Biochemist: The site on this CN hydrolase domain-containing protein from Gammaproteobacteria mixes strands, greasy side chains and charged loops. How does a minibinder cover the hydrophobic parts while satisfying the polar groups among them?

The target sequence is: MKVELAQIKGRDGDTAYNLTRALEVIATCAVDTELLILPETYITGFPTKDNIAILAEPLNGPSIQSLHAAAKARNISVAVGFAEVCDGRYFNTSLGR

The starting binder is: GRLRVRFEDDGDEDFITTVEVERSQIFELIRLFREWDRKQNRGKGPPPDLEHRPFIILNLKDQ

The predicted pose of the binder on its target:
Amino acid sequence: MKVELAQIKGRDGDTAYNLTRALEVIATCAVDTELLILPETYITGFPTKDNIAILAEPLNGPSIQSLHAAAKARNISVAVGFAEVCDGRYFNTSLGR
Amino acid sequence: GRLRVRFEDDGDEDFITTVEVERSQIFELIRLFREWDRKQNRGKGPPPDLEHRPFIILNLKDQ
């Protein structure tokens, strides 16, 4: 399978910037790319103790919804990491689609 | 076989690396890319109290 690895720099704590960059990369993948891999926790950057509660999103949060829609529009899979919050706890989550 | 991937790490430029791999190698590829990414962040890692930091694969097809 053909895979693109995005060696791109994000801005820790700047979800708007990182999401915009991720959406641009998804939009510009080669036609035959099957999987795009983004850097670890790219969407939020690496959280700290002080900002994790602000940066973490639920599994159905706006950032993931935008990325999922973009991936579907290009008919590619996207591997993305993020800090998830559920019921006031932070979880390790893997989701297909 | 062992997966071998060369990553570009020359300066601050954004770069897209294209590889062709077997579907069974996808999680090892993600792990290798994560290791490279952590080195580029000068030893920064996830906070100590975050239990897990998964990659979520959006729009995943069957492996």

Structural biologist: It begins by pairing its first strand with target M1 to Q7 and its second with target V78 to V80, while its helix lies across target L5, I37 and P39. All structures and rankings here come from computation, and no affinity has been measured.

Biochemist: What does G11→P + F55→V do to the binder?

Structural biologist: It ranks better and becomes the baseline. In the second strand, F55 rested on target A79; V55 instead lies against target F91 and T93 and forms backbone hydrogen bonds with N92 and S94. Valine favors strands, which may help this pairing. Loop residue 11 only grazes target K9 either way, though its contribution cannot be separated.

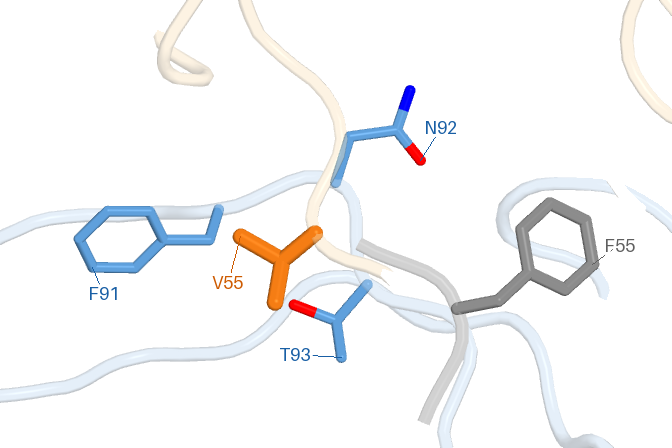
F55→V near target F91, N92 and T93, with the old binder overlaid on the new pose, the old side chain gray, the new one orange and target residues blue. Each close-up shows one of several predicted models, with close polar atoms joined by dashes; the discussion ignores those that don't recur across predictions.

Biochemist: And V21→I + R34→Y, in the first strand and the helix?

Structural biologist: Predicted affinity increases, so both join the baseline. I21 keeps its backbone bond to target M1 and now reaches V3. Y34 gives up arginine's salt bridge to target E40 and hydrogen bonds to N92 and S94, settling against P39 and E40. Added nonpolar contact may outweigh those polar losses, but either change could be responsible.

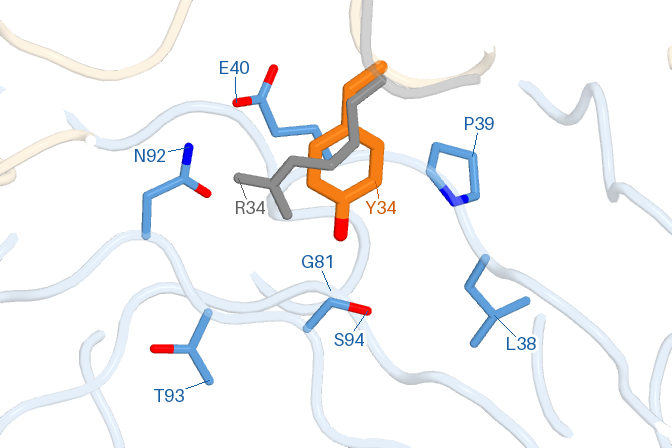
R34→Y amid target P39, E40, N92 and S94.

Biochemist: How does K44→R fare alone?

Structural biologist: The ranking is essentially unchanged, and lysine stays. This loop residue brushes target F46, and arginine adds only a glancing approach to D12. Keeping the charge at such a loose contact seems to matter little.

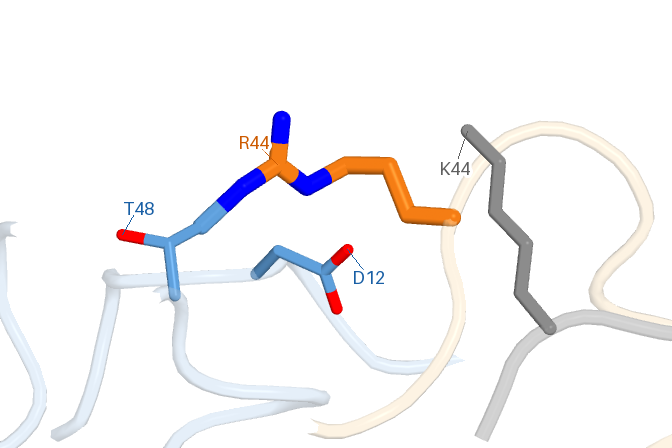
K44→R near target D12 and T48, with the old binder overlaid on the new pose.

Biochemist: What about D14→T + L29→F?

Structural biologist: That design ranks worse and is dropped. Binder loop residue D14 had a salt bridge to target R21 and a hydrogen bond to the K9 backbone; threonine keeps contact with I8 but only hydrogen-bonds to R21. In the helix, F29 meets the same target V3, L5 and I37 as leucine. Lost charge pairing or extra bulk could explain the decline.

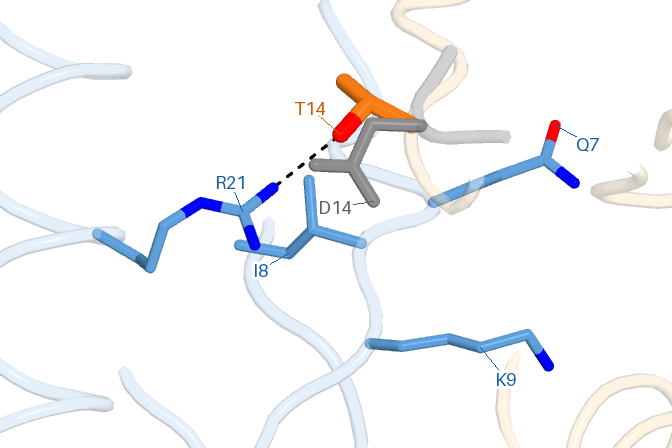
D14→T beside target Q7, I8, K9 and R21.

Biochemist: Suppose the binder's loops carry F7→V + L50→Q.

Structural biologist: Predicted affinity holds about level, and neither is kept. V7 retains target Q7 but loses L5. Q50 leaves leucine's pocket among target I52, Y90, F91 and N92 to touch P47 and bond to its backbone. The pose shifts, and new contacts, including binder D49 pairing with target K49, may compensate.

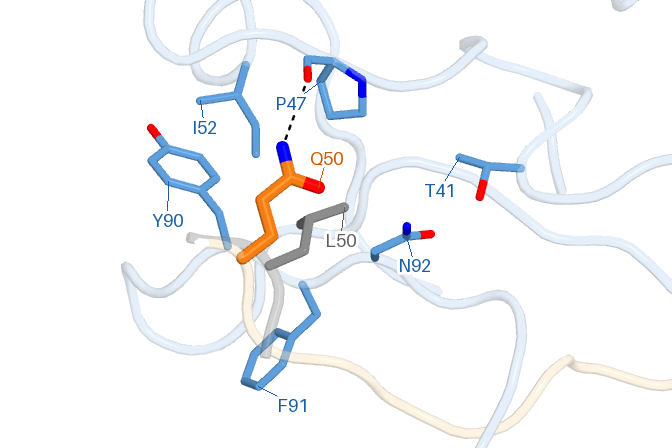
L50→Q with target P47, I52, Y90, F91 and N92.

Biochemist: And R23→K + L50→F?

Structural biologist: This ranks about the same, leaving the baseline as it is. Helix residue 23 lies on target M1 either way. F50 keeps leucine's partners and adds target T41, P47 and A83, so touching more of the target does not automatically help.

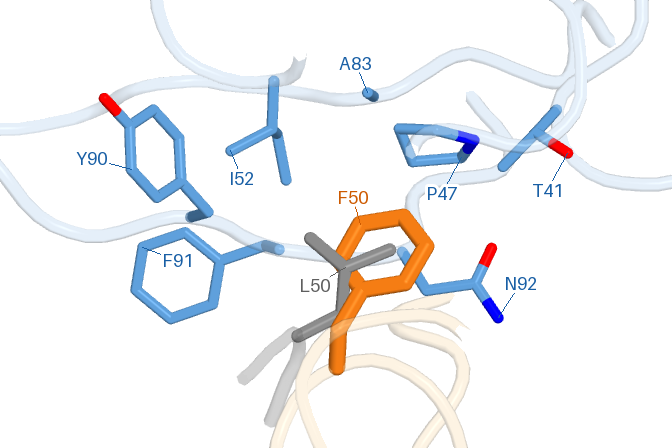
L50→F among target T41, P47, I52, A83, Y90, F91 and N92.

Biochemist: What happens with L60→M, near the binder's C terminus?

Structural biologist: The design ranks better, and M60 is carried forward. Leucine lay against target G96 and R97, whereas methionine hardly reaches S77, so its own contacts don't explain the gain. Elsewhere, binder I30 and R31 meet target L95, and binder I21 settles on M1, suggesting an indirect effect.

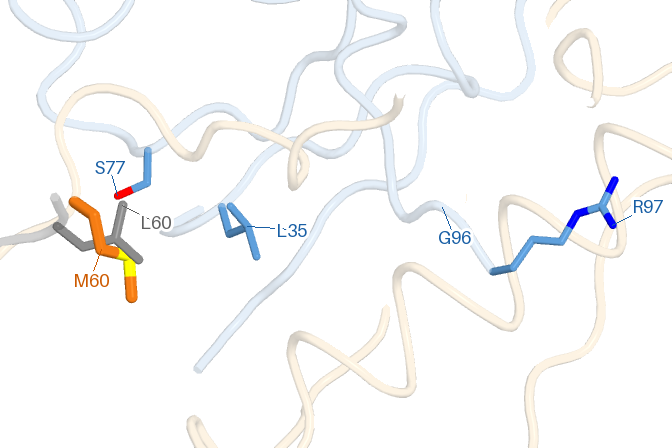
L60→M with target L35, S77, G96 and R97.

Biochemist: How does F7→Q + R31→N compare?

Structural biologist: Predicted affinity decreases, so we keep the baseline. Binder F7 covered target L5 and Q7, and helix residue R31 leaned on L95; neither replacement finds a steady partner. The pose moves, and binder E8 loses its backbone hydrogen bond to target Q7. Since valine was tolerated in an earlier pair, position 7 may need nonpolar character more than a ring.

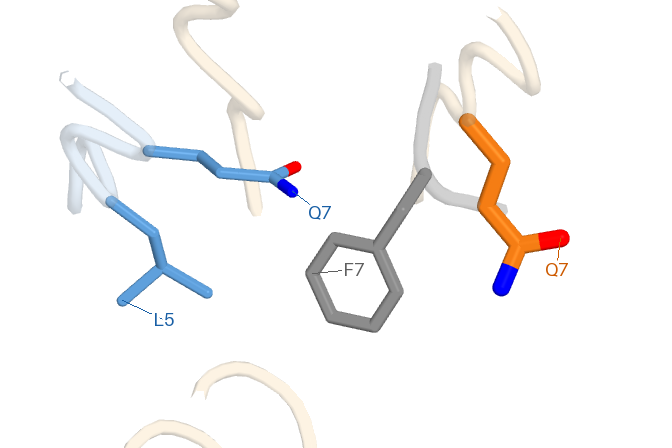
F7→Q beside target L5 and Q7.

Biochemist: What comes of V5→P + I57→R?

Structural biologist: It ranks worse and is set aside. Binder loop residue 5 loses a faint contact with target L5. In the second strand, I57 sat on target A79, while arginine merely skims G96, and the helix loses contact with L95. A long, charged side chain plausibly suits that small nonpolar spot poorly, though proline could also strain the binder.

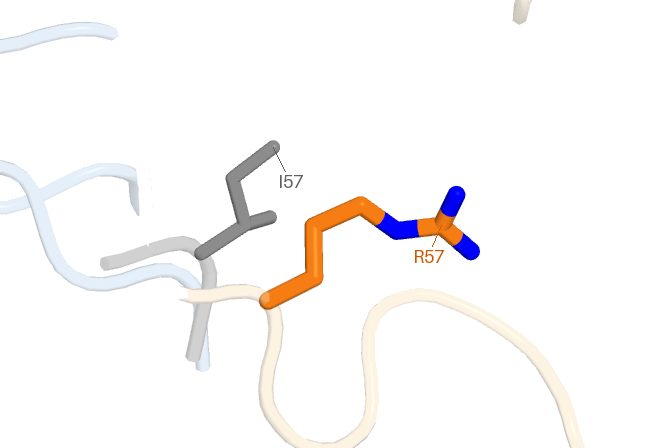
I57→R with the old binder overlaid on the new pose and no target residue near enough to draw.

Biochemist: And W36→F + K44→R?

Structural biologist: Predicted affinity falls, and both are discarded. Helix residue W36 lay against target Q7, which the smaller ring scarcely reaches. R44 preserves the salt bridge that lysine makes to target D12 in this baseline and adds F46. Arginine alone was neutral earlier, so suspicion falls on losing tryptophan, although the baseline has since changed.

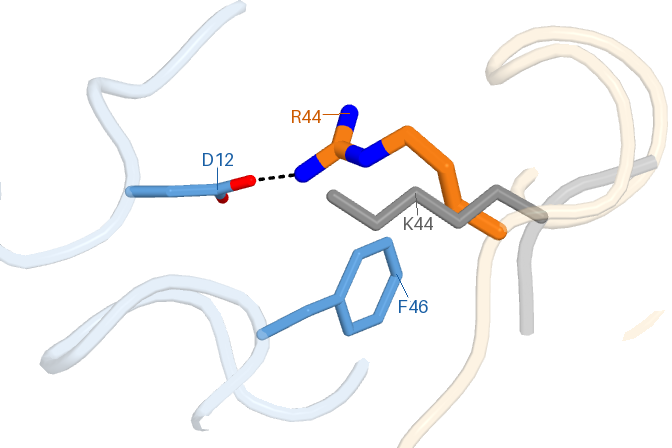
K44→R beside target D12 and F46.

Biochemist: What does R38→H do by itself in the helix?

Structural biologist: It ranks worse, so arginine remains. The salt bridge to target E40 becomes a hydrogen bond, and binder I30, R31 and Y34 lose target L95. Histidine is shorter and mostly uncharged, which probably makes it a poorer partner for the glutamate.

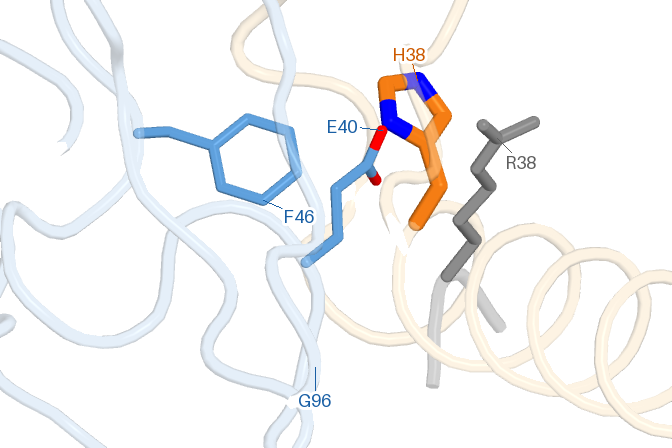
R38→H with target E40, F46 and G96.

Biochemist: How about P46→L + E51→G, in the loop after the helix?

Structural biologist: There is no real difference in rank, and neither is adopted. Binder residue 46 touches target F46 either way. Glycine forfeits E51's salt bridge to target R89, contact with F91 and backbone bond to N92. The pose shifts and the helix again leaves target L95, so that loss need not be costly; new contacts with target F46 and T48 may offset it.

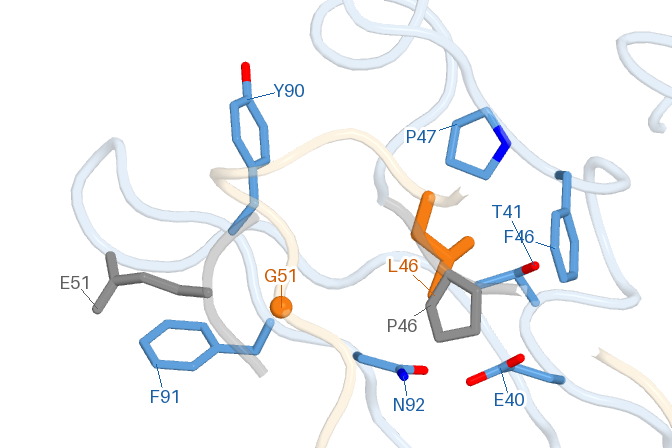
P46→L + E51→G near target E40, F46, P47, F91 and N92.

Biochemist: What is the effect of L29→Q + D37→Y, both in the helix?

Structural biologist: Predicted affinity decreases, and the baseline stands. Q29 keeps target L5 but loses V3 and I37. Y37 lies on target P39 and F46, where aspartate only brushed P39 and E40. Putting an amide into a hydrophobic cluster is a plausible cost, though the changes are not tested separately.

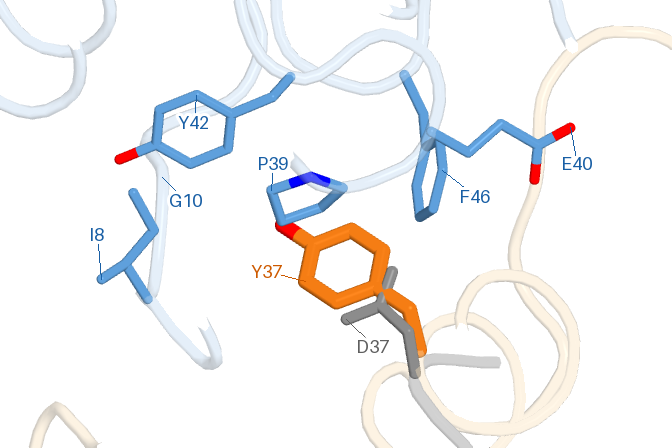
D37→Y near target P39, E40 and F46.

Biochemist: And I16→K + D37→S?

Structural biologist: This design ranks worse and goes no further. In the first strand, I16 covered target E4 and A6; lysine gains a salt bridge to E4 but lets go of A6. S37 is as distant from target P39 and E40 as aspartate was. An exposed ion pair may not repay the loss of a strand-favoring hydrophobe, though serine may contribute.

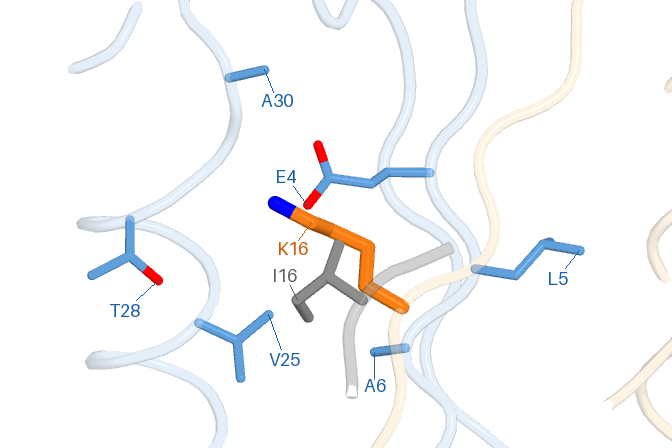
I16→K beside target E4, L5 and A6.

Biochemist: What follows from the loop changes G45→F + E51→P?

Structural biologist: Predicted affinity increases, making this the baseline. Residue 45 only grazes target F46, before and after. P51 loses the salt bridge to target R89 but, unlike glycine, keeps F91 and the backbone bond to N92. Binder D37 and N41 gain hydrogen bonds to the backbones of target E40 and I8, respectively. A stiffer loop may seat the binder better, but neither change can take sole credit.

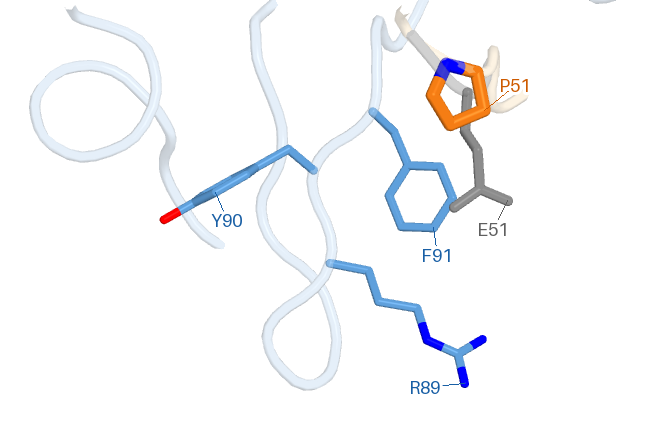
E51→P beside target R89, Y90 and F91.

Biochemist: How does K44→R + H52→K turn out?

Structural biologist: It ranks far worse and is rejected. In the second strand, H52 fitted against target N92 and G96, while lysine only skirts N92. R44 keeps target F46 but lacks the D12 salt bridge, and binder N41 loses its hydrogen bonds to target I8 and K9. Arginine's earlier neutrality points toward the histidine, but arginine may behave differently in this altered loop.

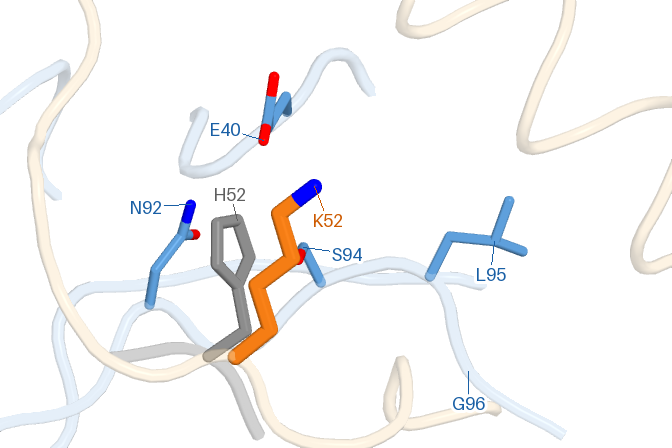
H52→K with target E40, N92, S94, L95 and G96.

Biochemist: And T17→I + F27→Y?

Structural biologist: Predicted affinity drops, so neither is retained. In the first strand, I17 keeps the backbone pairing with target L5 but can only rest against Q7, which threonine hydrogen-bonded. Helix residue 27 touches target L95 with either ring, while binder D37 loses its contacts with P39 and E40. The missing threonine hydroxyl is a reasonable, unproven explanation.

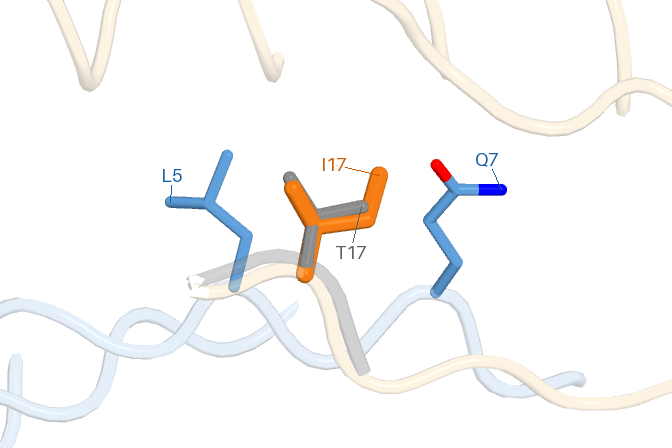
T17→I beside target L5 and Q7.

Biochemist: Which design is best overall?

Structural biologist: The one carrying G11→P + V21→I + R34→Y + G45→F + E51→P + F55→V + L60→M. It ranks far better than the start, with a confidently predicted interface.

Its sequence is: GRLRVRFEDDPDEDFITTVEIERSQIFELIRLFYEWDRKQNRGKFPPPDLPHRPVIILNMKDQ

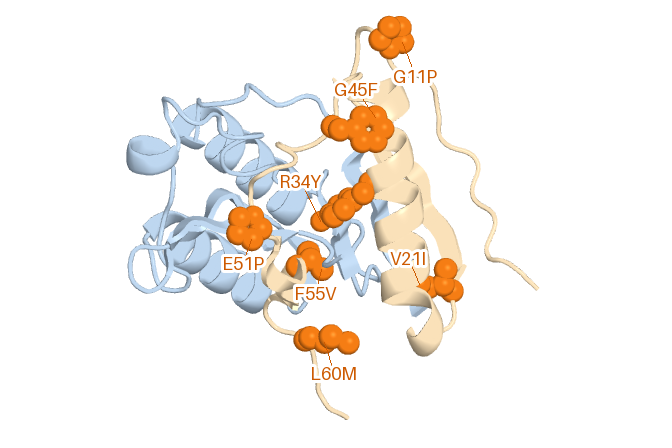
The final complex, with the target pale blue, the binder pale orange and side chains that differ from the start as orange spheres.

Biochemist: So what does this target want from a binder?

Structural biologist: The predictions favor backbone pairing along target M1 to Q7, V78 to V80 and N92 to S94, supported by strand-forming hydrophobes at binder 16, 21, 55 and 57. In the helix, L29, I30 and F33 cover the nonpolar patch around target I37, with Y34 on P39. Binder F7 and W36 lie against target Q7, and H52 against N92.

The favored polar partners are binder D14 for target R21, T17 for Q7 and R38 for E40. Proline suits position 51 and methionine position 60, while position 50 appears tolerant.

The predictions discourage polar replacements at binder 7, 16, 29 and 57, lysine at 52, a smaller ring at 36, and removing the charge at 14 or 38. Of those warnings, only the one at 38 rests on an isolated change.